Designing a nanobody against a Micromonospora carrier domain

The target is a carrier domain-containing protein from Micromonospora.

Target sequence: MPTRPELESMLTRLWSEKLNVTPIGVEDNFFALGGDSLLAADLLMDLYDRLGVEVDAAVLFLKPTIAELVDEVLAS

Starting nanobody, numbered sequentially along the chain: QVQLVESGGGVVQPGRSLRLSCAASGFTFNDPYMGWYRQAPGKQRELVASIIVVGNYINYADSVKGRFTISRDNSKNTMYLQMNSLKPEDTAVYYCAKLEIDDDGTGEEYWGQGTQVTVSS

All structures and binding effects here come from computation rather than measurement.

What does N59->G + G107->L do to the starting nanobody?

Result: Predicted binding is about the same. Leucine rests against target F61 and L62, but binder positions 59 and 105 lose their hydrogen bonds to target E54 and N29, so gains and losses may cancel. The starting design remains the parent, the best design so far, on which each candidate is built.

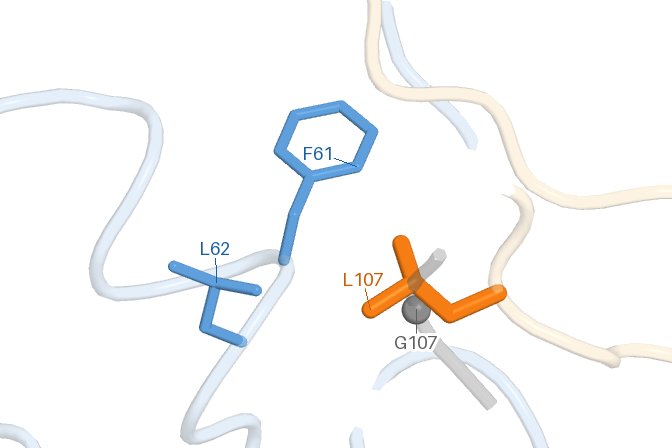
G107->L beside target F61 and L62, with the old residue gray, the new one orange and target residues blue. Each close-up shows one of several predicted models, with close polar atoms joined by dashes; some don't hold up in repeat predictions, and the text doesn't count them.

How does L99->Y + I101->F fare in CDR3?

Result: This candidate is predicted to bind far worse, with no reliable placement on the target. In the parent, L99 covers target A58, F61 and L62, while I101 meets target F31 and F61. Rings may be too bulky here, though either change could be responsible.

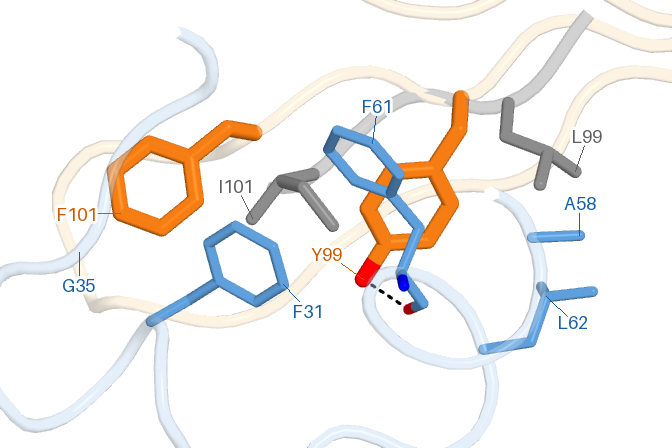
L99->Y + I101->F with target F31, A58, F61 and L62.

What about Y57->M alone, in CDR2?

Result: It is predicted to bind worse, and its pose is uncertain. The tyrosine lies against target A41, L44 and M45 and hydrogen-bonds to the backbone of target V55. Methionine is hydrophobic but lacks both ring and hydroxyl, which may explain the loss.

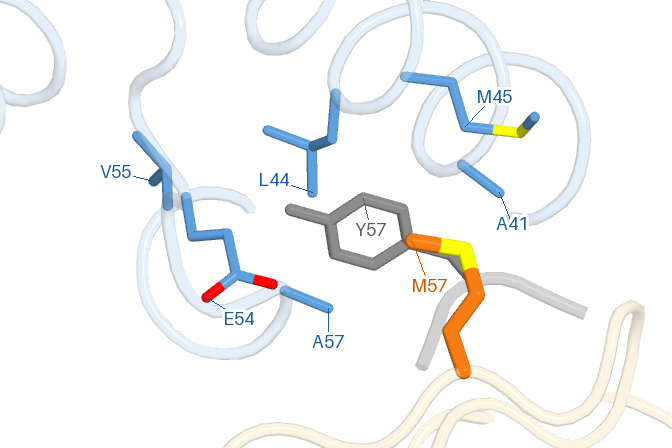
Y57->M among target A41, L44, M45 and V55.

Does S50->Y + V54->F suit this surface?

Result: Predicted binding is far worse, and no dependable complex emerges. The parent's S50 only grazes target D56, and its V54 leans on target L38. Either large ring could crowd a site that accommodates a small residue.

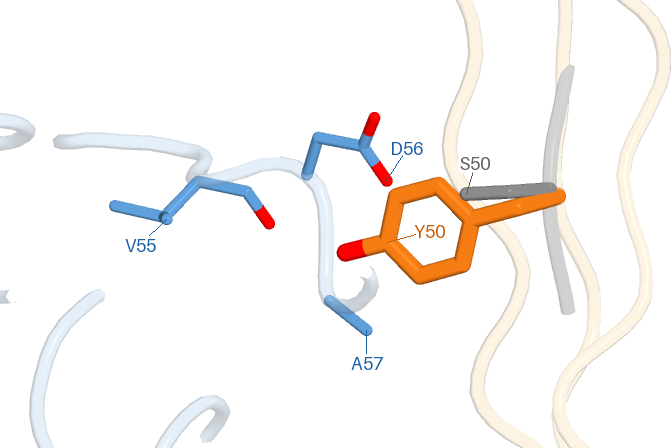
S50->Y, laid onto the parent's pose, near target V55, D56 and A57.

What follows from P32->H + S50->P?

Result: The pair is predicted to bind far worse, with no settled pose. The original residues merely brush target S37 and D56, respectively, so lost contacts explain little. Removing one proline and adding another may disturb the binder's backbone.

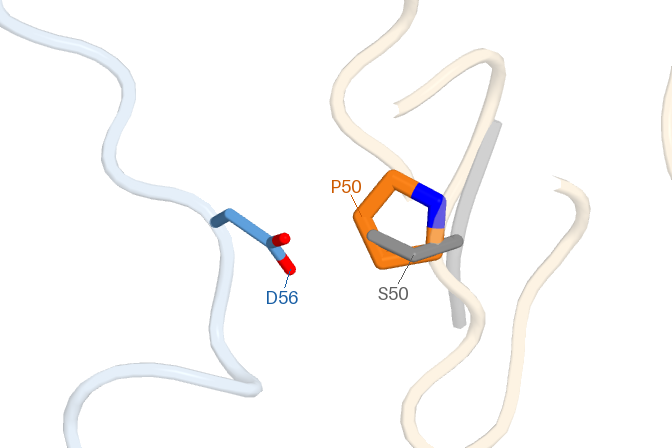
S50->P, overlaid on the parent's pose, beside target D56.

How does CDR1 respond to D31->G + Y33->W?

Result: The candidate is predicted to bind far worse and cannot be placed reliably. Binder D31 touches target S37, while Y33 hydrogen-bonds to target D56 and nestles against A58, A57 and F61. Tryptophan is larger and lacks that hydroxyl, and glycine may loosen the loop.

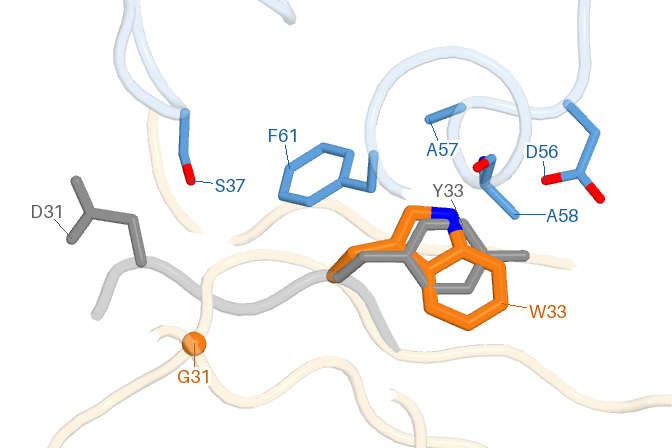
D31->G + Y33->W on the parent's pose, with target S37, D56, A57, A58 and F61.

What happens with Y33->R + V54->I?

Result: Far worse binding is predicted, with the pose unresolved. Arginine could in principle pair with target D56, but probably cannot replace the tyrosine ring's packing. The larger isoleucine near target L38 may also contribute.

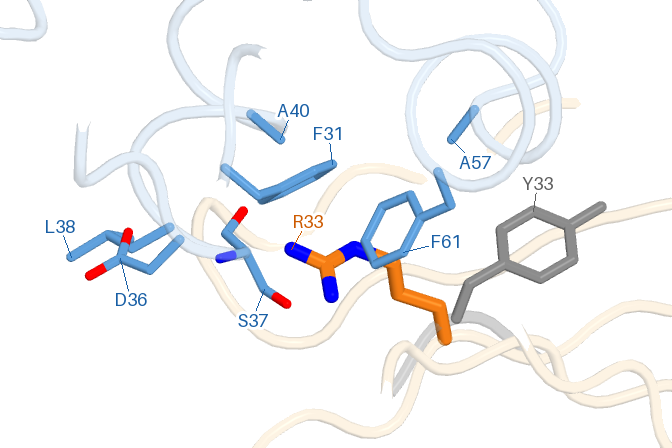
Y33->R on the parent's pose, near target S37, L38, A57 and F61.

What does P32->V + L99->I do?

Result: This candidate is predicted to bind better and becomes the parent. Where proline only skims target S37, valine sits against both S37 and F61. Isoleucine keeps the contacts with target A58, F61 and L62. The added packing plausibly helps, but this pairing cannot separate the two changes.

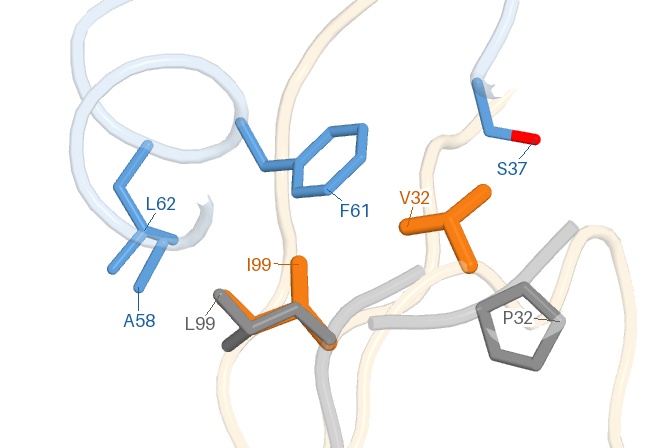
P32->V + L99->I with target S37, A58, F61 and L62.

How does V53->I + I101->L compare with this parent?

Result: Predicted binding is better, and both changes carry forward. Binder position 53 has no lasting target contact before or after, and L101 meets target F31 and F61 as isoleucine does. The contacts do not explain the gain.

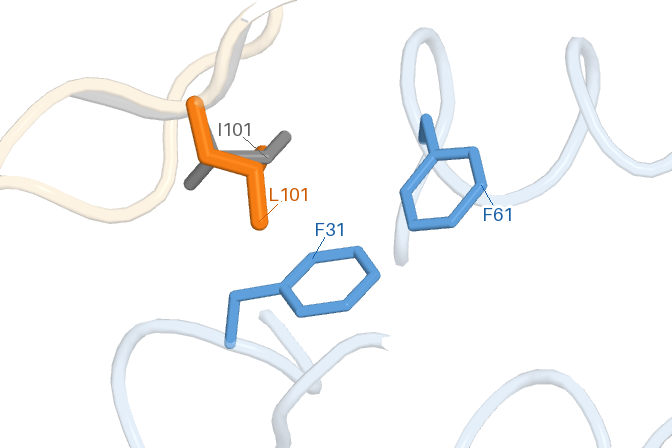
I101->L beside target F31 and F61.

What comes of I99->M + G105->H?

Result: It is predicted to bind far worse, without a trustworthy pose. Flexible methionine may fit target A58, F61 and L62 less snugly than isoleucine. Histidine might also distort the turn where the backbone of binder G105 hydrogen-bonds to target N29.

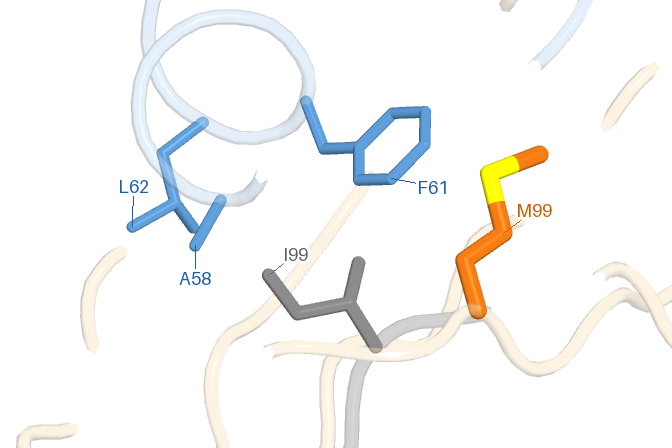
I99->M facing target A58, F61 and L62.

Does D104->G make a difference?

Result: This change alone is predicted to make binding far worse, leaving the pose in doubt. The aspartate has only glancing contact with target N29 and A32, too little to explain the effect. It may instead support the shape of CDR3.

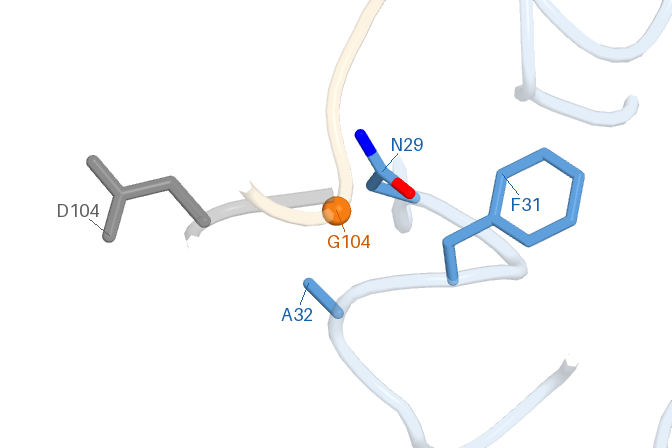
D104->G on the parent's pose, near target N29, F31 and A32.

How does L101->F + E109->L fare?

Result: The candidate is predicted to bind far worse. F101 keeps target F31 but loses F61, L109 still meets target L62, and binder G105 loses its bond to target N29. New hydrogen bonds from binder S50 and Y57 to target D56 and the V55 backbone apparently cannot offset a poorer CDR3 fit.

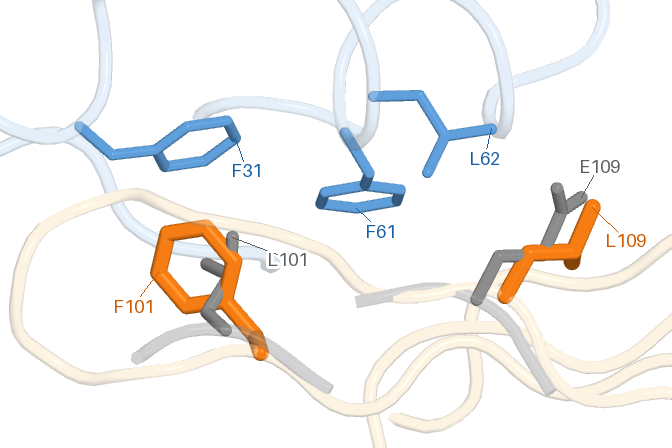
L101->F + E109->L with target F31, F61 and L62.

What about V32->Q + S50->Y?

Result: Predicted binding is far worse, with no clear placement. Polar glutamine replaces a valine that contacts target S37 and F61, and tyrosine may crowd target D56. Both candidates carrying Y50 fare badly, but neither isolates it.

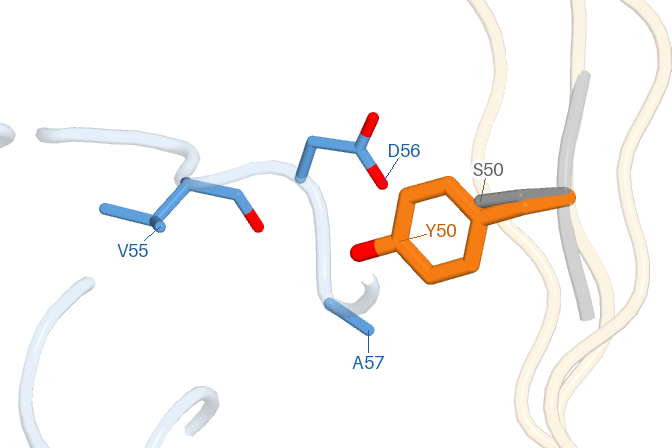
S50->Y superimposed on the parent's pose, with target V55, D56 and A57.

What does D104->L do?

Result: It is predicted to bind far worse. Leucine retains only a faint contact with target A32. Since glycine and leucine both do poorly, aspartate's charge or hydrogen bonding may help organize the loop.

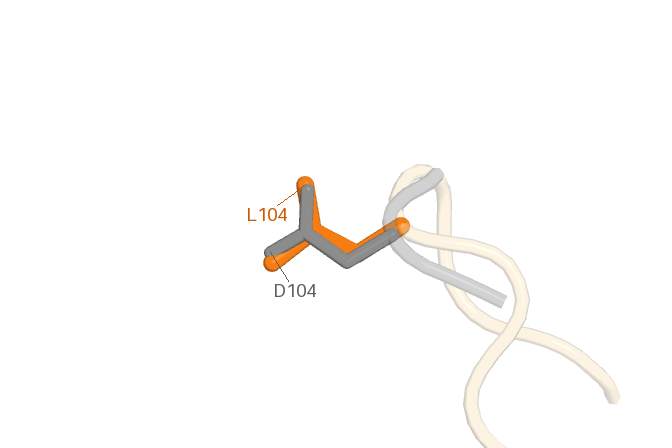
D104->L, with no target residue near enough to draw.

What happens when V32->P restores the original proline?

Result: The reversion is predicted to bind worse. Proline contacts target F61 but gives up S37, although binder Y57 regains its bond to the target V55 backbone. This isolates a benefit of valine, perhaps its reach to both S37 and F61.

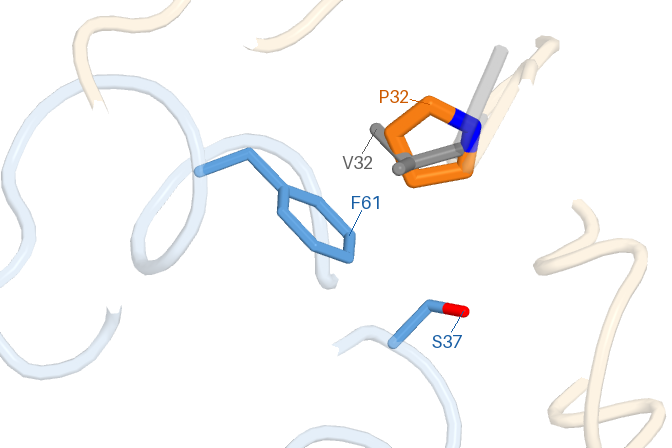
V32->P next to target S37 and F61.

How does Y33->V + G105->N turn out?

Result: Far worse binding is expected, and the pose is undetermined. Valine cannot supply tyrosine's hydrogen bond to target D56 or its broad ring. Asparagine may also hinder the backbone shape that reaches target N29.

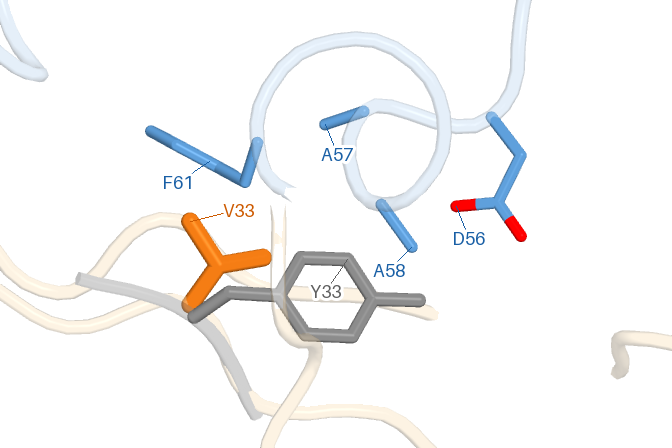
Y33->V on the parent's pose, with target D56, A57, A58 and F61.

What does G55->A do in CDR2?

Result: This candidate is predicted to bind better and becomes the parent. Glycine just brushes target L38, whereas alanine lightly reaches S37, L38 and A41; meanwhile binder L101 loses target F61. Such light contacts explain little, though the methyl group may fill a gap or steady the loop.

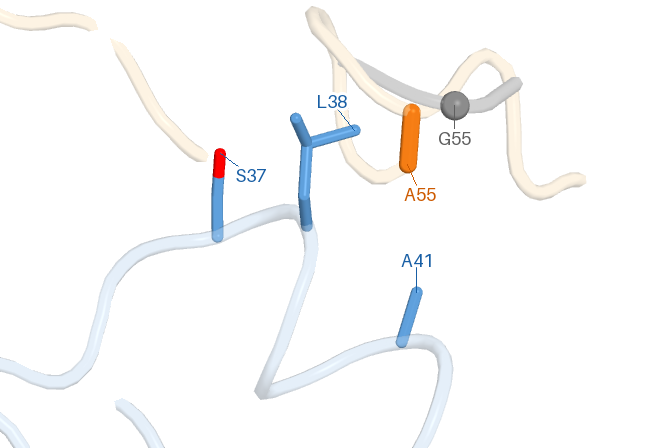
G55->A near target S37, L38 and A41.

The best design overall carries P32->V + V53->I + G55->A + L99->I + I101->L. It is predicted to bind far better than the start, with moderate confidence in its modelled interface.

Final sequence: QVQLVESGGGVVQPGRSLRLSCAASGFTFNDVYMGWYRQAPGKQRELVASIIIVANYINYADSVKGRFTISRDNSKNTMYLQMNSLKPEDTAVYYCAKIELDDDGTGEEYWGQGTQVTVSS

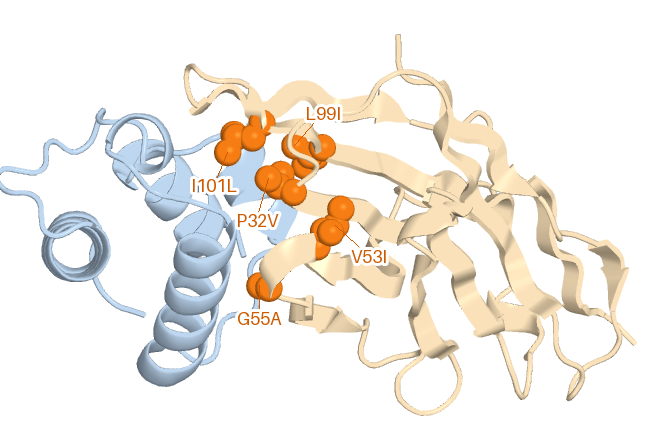
The final complex, with the target pale blue, the binder pale orange and side chains that differ from the start as orange spheres.

The predictions favor modestly sized aliphatic side chains against this target's helices. Binder V32, I52 and I99 surround target F61, with I99 also covering A58 and L62. Binder V54 meets target L38, L101 meets target F31, and alanine is preferred to glycine at binder position 55.

They also favor keeping the tyrosines: binder Y33 combines packing with a hydrogen bond to target D56, binder Y37 bonds to the same aspartate, and binder Y57 covers target A41 and M45. In CDR3, they support retaining D104 despite its slight contact, and probably G105, whose backbone bonds to target N29.

The predictions argue against methionine at binder position 57, proline at 32, and glycine or leucine at 104. Replacing Y33 or S50, or putting aromatic rings at 54, 99 or 101, also looks unfavorable, although that evidence comes only from paired changes.